How can a binder hold a surface where charged side chains lie among aromatic rings? The rings offer nonpolar contact, but a charge covered at an interface gives up its water and usually needs a polar partner in return. This site on N-alpha-acetyltransferase 40 from Rhabditida poses that problem to a nanobody.

Target sequence: MKADAKKKLVKKATKLINTENAIDGTKRFENISSEKVHFAFSWGTHLSDEEFEWVFQLFVINMRTMYQISQWGYDEVSKKQELRATTSRYIIAKNEDKKPIAYLHYRFDIDFDSAVLYCYEIQVEDKYQVKGIGSALLSIAECLGKKMSMDKLMATVFAFNGNSLAFFHKNGFSVDSSCPDAGDYLILSKPLSD

Starting nanobody: QVQLQESGGGSVQAGGSLKLSCAASGRGFSLLTVGWFRQAPGQDREFVATISPRPRARYADSVKGRFTISRDNAKNTGYLQMNSLKPEDTAVYYCAASPGGSTRYRDDYEYWGQGTQVTVSS

Residues are numbered sequentially along each chain, without an antibody numbering scheme. The structures and every gain or loss in binding come from computation, and no measurement has confirmed them.

At the start, the nanobody's CDR2 loop presents R54, R56 and R58 to the target's acidic and aromatic residues, while CDR3 lies along the target stretch from D109 to D113. Each step mutates the running best, initially this starting design. Mutations are always in the binder.

What happens with R58→L + T103→K, in CDR2 and CDR3?

Result: A large predicted loss. Binder R58 had formed a salt bridge with target D111 and rested against F112 and S178, while binder T103 only grazed F112. The mutant cannot be placed reliably on the target. Leucine cannot replace the salt bridge, which may matter, but the added lysine could also be responsible.

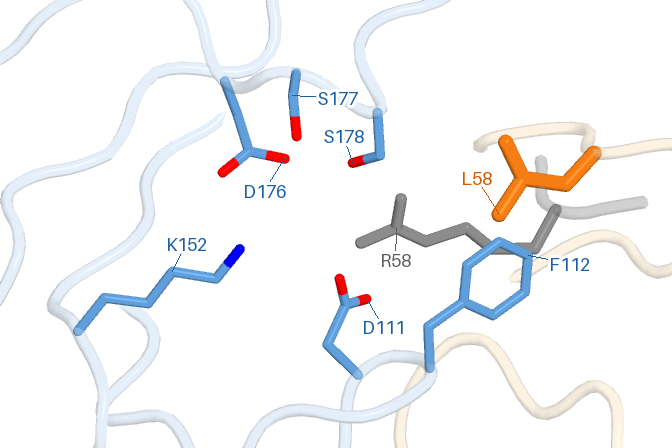
R58→L near target D111, F112 and S178, with the old side chain gray, the new one orange and target residues blue. The close-ups each come from a single predicted structure, whose polar contacts are dashed; the text goes by what most predictions agree on, which may be fewer bonds.

Does G28→T in CDR1 make a difference?

Result: The predicted effect is neutral, and the running best stays. Glycine and threonine both just brush target Q81, so this position seems peripheral to the interface.

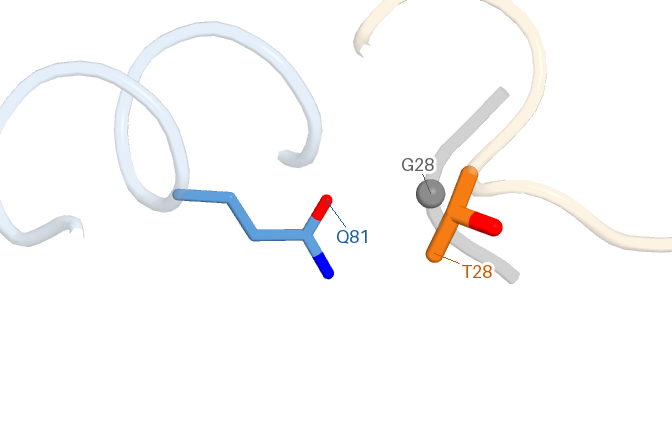
G28→T beside target Q81.

How does R58→K fare, exchanging one positive side chain for another?

Result: Predicted binding is about the same, and arginine is retained. Lysine reproduces the salt bridge to target D111 and the contacts with F112 and S178. It avoids arginine's close approach to the like charge of target K152, although binder R56 loses its packing against D111. Either base appears to serve here.

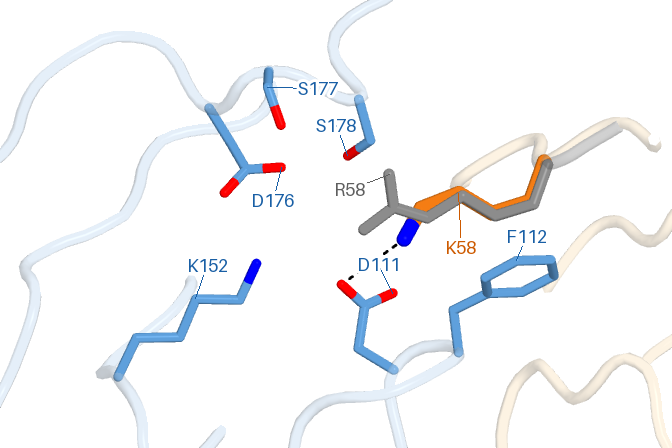
R58→K among target D111, F112, K152 and S178.

What does P55→V do to CDR2?

Result: The calculation has no real preference, so proline remains. Valine lies against target W72 and Y185 just as proline does, and keeps the backbone hydrogen bond to Y185. These contacts evidently do not require the proline ring.

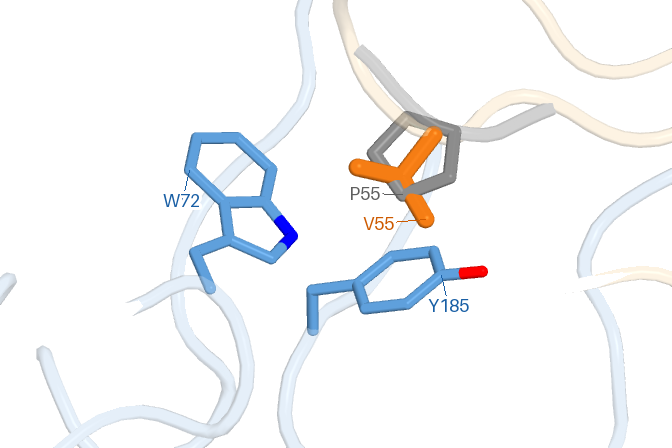
P55→V next to target W72 and Y185.

What follows from G101→N in CDR3?

Result: This is a far poorer predicted binder. The glycine backbone had hydrogen-bonded to target D109, whereas asparagine makes only glancing contact with D109 and I110. Binder R54 and R56 also lose packing against target Y118 and D111, respectively. The added bulk may shift the loop and disturb the wider interface.

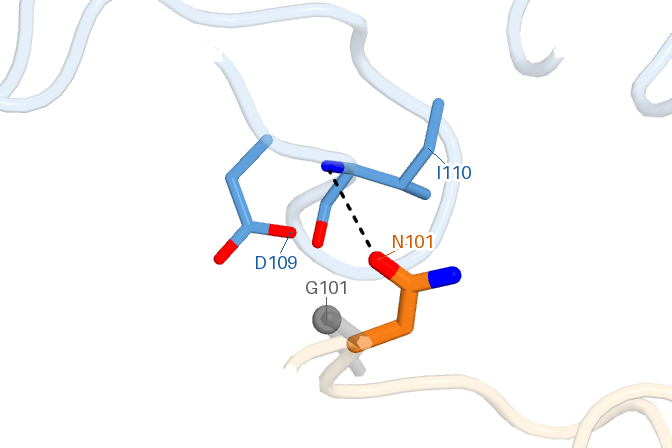
G101→N beside target D109 and I110.

How about tyrosines in CDR1 and CDR3, R27→Y + S102→Y?

Result: The pair is disfavored by the calculation. Binder R27 had skimmed target V77 and Q81, and Y27 finds no lasting contact. Y102 keeps serine's backbone hydrogen bonds with target I110 and F112 and adds packing against D111 and F112. Yet binder R54 and R56 lose packing against target Y118 and D111. Extra local contact does not ensure a better design, though neither tyrosine can be blamed individually.

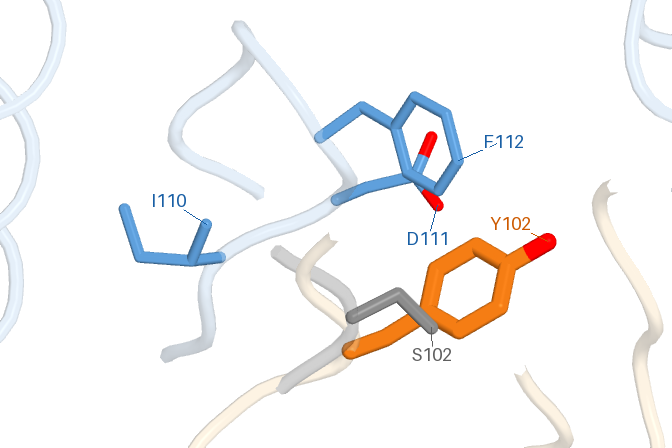
S102→Y along target I110, D111 and F112.

What about a positive charge in CDR3, with G101→K?

Result: The predicted effect is strongly negative. Glycine's backbone had bonded to target D109, and with lysine no dependable binding arrangement emerges. One might expect lysine to pair with that aspartate, but its long side chain plausibly does not fit.

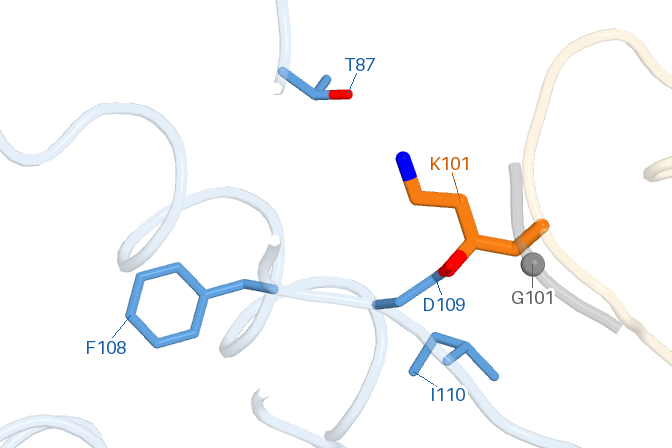
G101→K near target F108, D109 and I110.

Where does R56→N + R58→H, replacing two CDR2 arginines, lead?

Result: To a predicted gain, and this becomes the running best. Both arginines had formed salt bridges with target D111. Now binder H58 hydrogen-bonds to D111 and still lies against F112 and S178. Binder N56 keeps a hydrogen bond to target Y118 and adds one to S178, while giving up contact with M154 and I187.

Binder R54 adjusts too, gaining a backbone hydrogen bond to target T156 but losing its W72 contact, its E121 salt bridge and its bond to the Y120 backbone. Shorter polar groups may satisfy this patch with less crowding of positive charge, but the credit belongs to the pair.

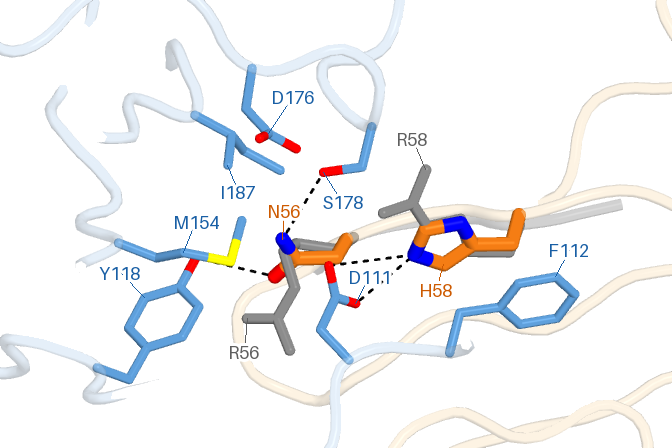
R56→N + R58→H around target D111, F112, Y118 and S178.

On this new background, what does G101→E do?

Result: It brings a predicted loss. Glycine now only grazes target D109 and I110, and glutamate settles against I110. Binder R54 trades its salt bridge with target E82 for one with D109, and gains a hydrogen bond to Y120. Since amide, basic and acidic replacements all fare worse than glycine, size looks a likelier common cause than charge.

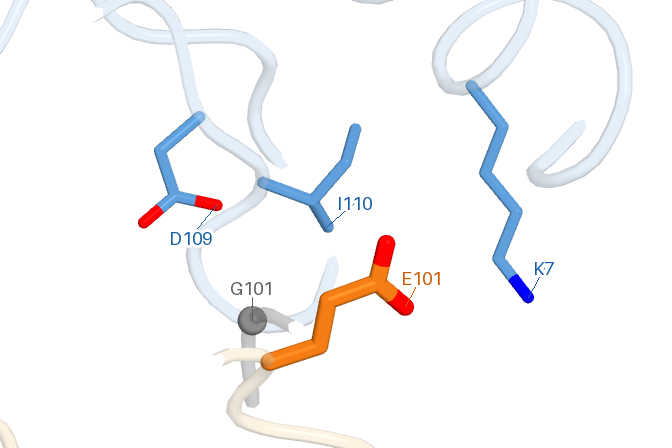
G101→E near target K7, D109 and I110.

And G101→S at the same position?

Result: Predicted binding is essentially unchanged, so glycine stays. Serine hydrogen-bonds to target D109 and the I110 backbone, and fits against I110. Its tolerance supports the idea of a size limit, although the contacts do not explain why the new bonds bring no gain.

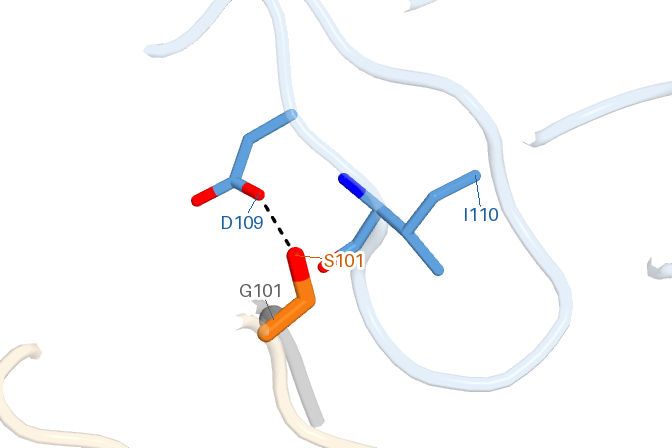
G101→S with target D109 and I110.

What is the effect of T50→I + H58→D in CDR2?

Result: The calculation strongly disfavors it. I50 touches target F112 as threonine did. D58 also touches F112, but loses histidine's hydrogen bond to D111 and contact with S178. Binder F47 leaves F112, and binder R54 switches from target E82 to D109 and D111. Placing an acid near D111 is a plausible cause, though the isoleucine may contribute.

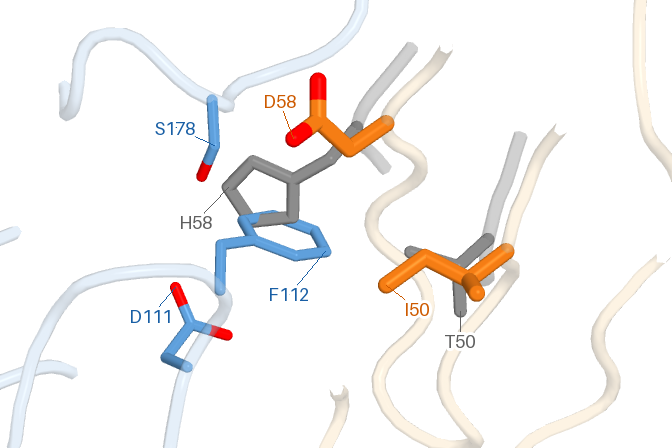
T50→I + H58→D near target D111, F112 and S178.

Does one added methyl group, S102→T in CDR3, matter?

Result: The predicted effect is positive, and threonine joins the running best. Serine had a backbone-to-backbone hydrogen bond with target F112. Threonine keeps it, adds hydrogen bonds to D111 and the F112 backbone, and nestles against F112. Binder N56 and H58 lose packing against target Y118 and D111, respectively. The branched side chain may hold its hydroxyl in a useful orientation while supplying nonpolar contact.

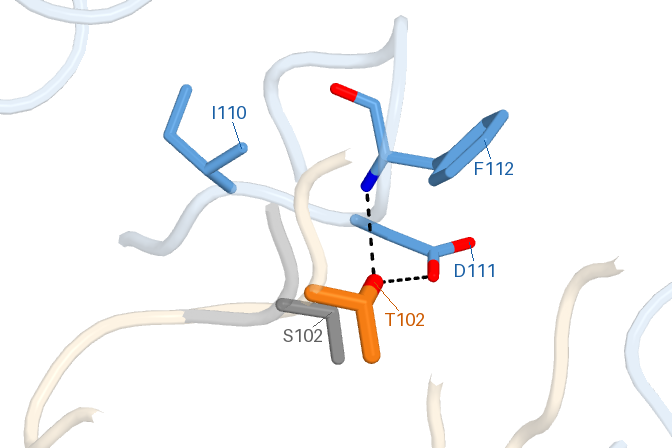
S102→T against target I110, D111 and F112.

What comes of A57→I, between the two mutated CDR2 residues?

Result: A poorer predicted binder. Alanine's backbone had hydrogen-bonded to that of target S178, which isoleucine scarcely reaches. Binder N56 and H58 also lose their packing against S178, although N56 regains Y118. The larger side chain probably pushes this segment away from the target loop.

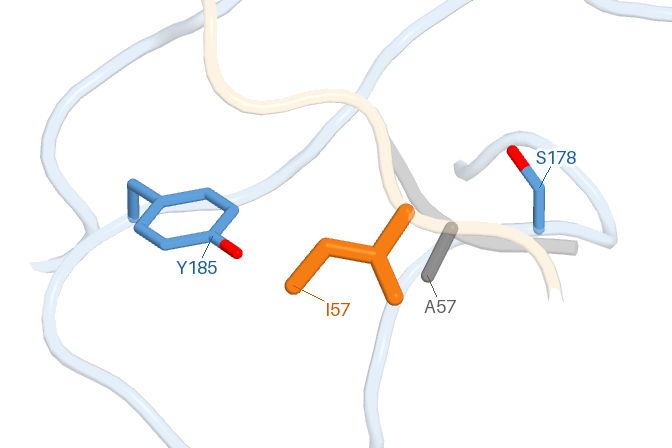
A57→I near target S178 and Y185.

How does the nonpolar pair N56→V + H58→I fare?

Result: The predicted loss is large, and the complex can no longer be modelled with confidence. In the running best, binder N56 and H58 both hydrogen-bond to target D111, with N56 also touching S178 and I187. Neither replacement side chain can donate a hydrogen bond, so the pair may leave that carboxylate poorly satisfied.

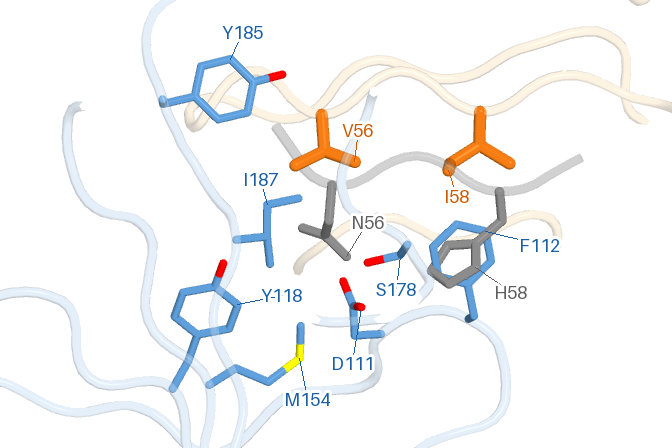
N56→V + H58→I around target D111, F112, Y118 and I187.

What if an amide becomes an acid, N56→D?

Result: It is strongly disfavored by the calculation. Asparagine's hydrogen bond to target D111 gives way to a close approach of two negative charges, and the packing against S178 and I187 disappears. Binder R54 again moves from target E82 to D109. Because the two side chains are almost the same shape, repulsion and the missing donor are the likely explanation.

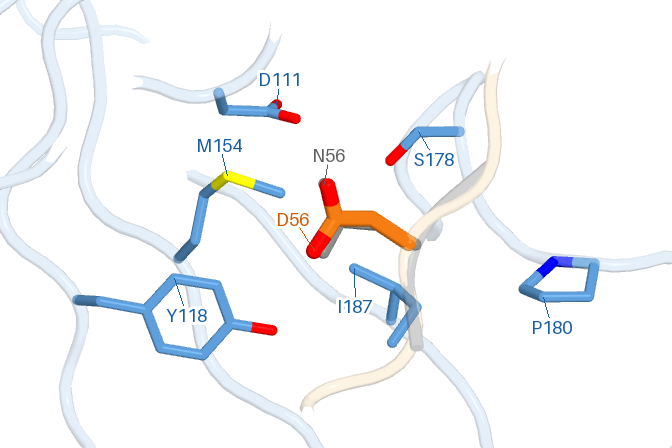
N56→D near target D111, S178 and I187.

What happens when that mutation has company, as N56→D + T102→N?

Result: Again there is a large predicted loss. Binder D56 touches target M154 and I187 but still faces the charge of D111, and binder R54 loses target E82. Binder N102 keeps a hydrogen bond to D111 and the backbone pairing with F112, but lacks threonine's other F112 contacts. The aspartate is damaging alone, so little can be concluded about N102 beyond its failure to compensate.

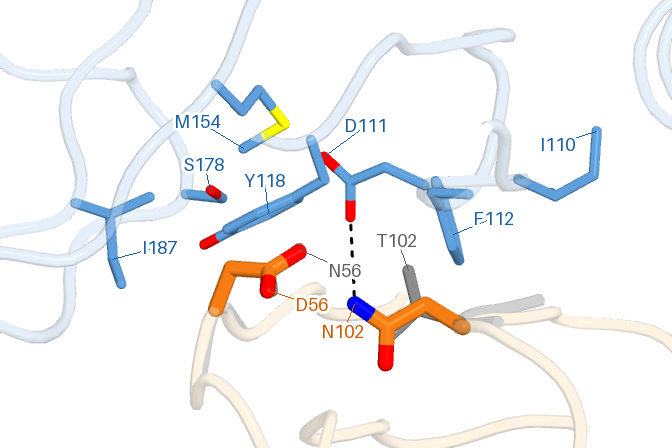
N56→D + T102→N around target D111, F112, M154 and I187.

What do opposite charges in CDR2 and CDR3, P55→E + G101→R, produce?

Result: A much poorer predicted binder. Proline had rested on target Y185, while E55 touches and hydrogen-bonds to both W72 and Y185. Where glycine had grazed target D109 and I110, R101 presses against I110 and the like-charged K7. Binder R54 also nears target K79. The other long side chains at 101 make arginine the likelier culprit, but the effect of E55 is not isolated.

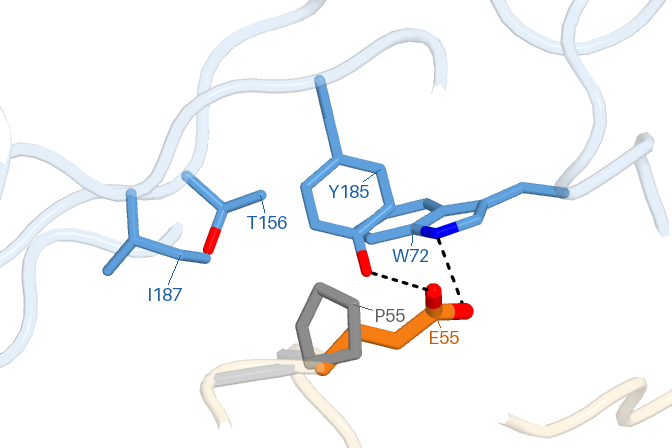
P55→E beside target W72 and Y185.

What does removing a side chain, P55→G, do?

Result: It is favored by the calculation and becomes the running best. Proline's packing against target Y185 is replaced by a backbone hydrogen bond to that residue. Binder R54 regains its bond to the target Y120 backbone, though it approaches K79, and binder N56 loses packing against S178. Valine also bonded to Y185, on the earlier background and without benefit, so the gain may owe more to glycine's freedom to let the loop settle.

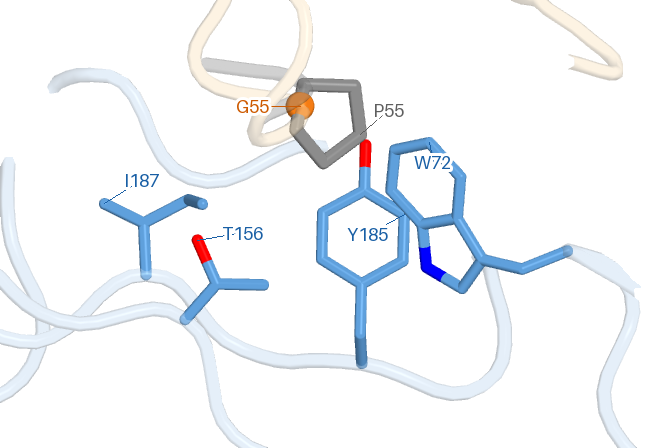
P55→G near target W72, T156 and Y185.

The best design overall carries P55→G + R56→N + R58→H + S102→T. It is a far better predicted binder than the start, and its interface is modelled with confidence.

Final nanobody: QVQLQESGGGSVQAGGSLKLSCAASGRGFSLLTVGWFRQAPGQDREFVATISPRGNAHYADSVKGRFTISRDNAKNTGYLQMNSLKPEDTAVYYCAASPGGTTRYRDDYEYWGQGTQVTVSS

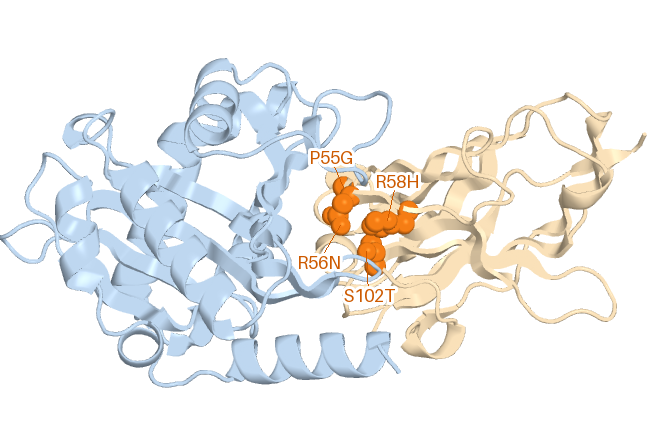
The whole final complex, with the target pale blue, the binder pale orange and side chains that differ from the start as orange spheres.

So what does this target want? The predictions favor compact hydrogen-bond donors around its D111, supplied by binder N56, H58 and T102. The neighboring target F112 is surrounded by binder F47, T50, H58 and R104. Small residues are favored where backbone meets the target: binder G55 at Y185, A57 at S178, and glycine or serine at 101 beside D109 and I110.

Salt bridges persist from binder R54, R104 and D108 to target E82, D113 and K7, respectively. R54 also lies against target Y118 and Y120, and binder L31 against Q81 and E82. These binder positions were never mutated, so their importance is inferred from contacts alone.

The predictions argue against an acid at binder position 56, isoleucine at 57 and anything larger than serine at 101. They also disfavor acidic or purely nonpolar residues at 58, though those appear only in paired mutations. Above all, they favor giving target D111 polar partners while keeping the nearby loops uncrowded.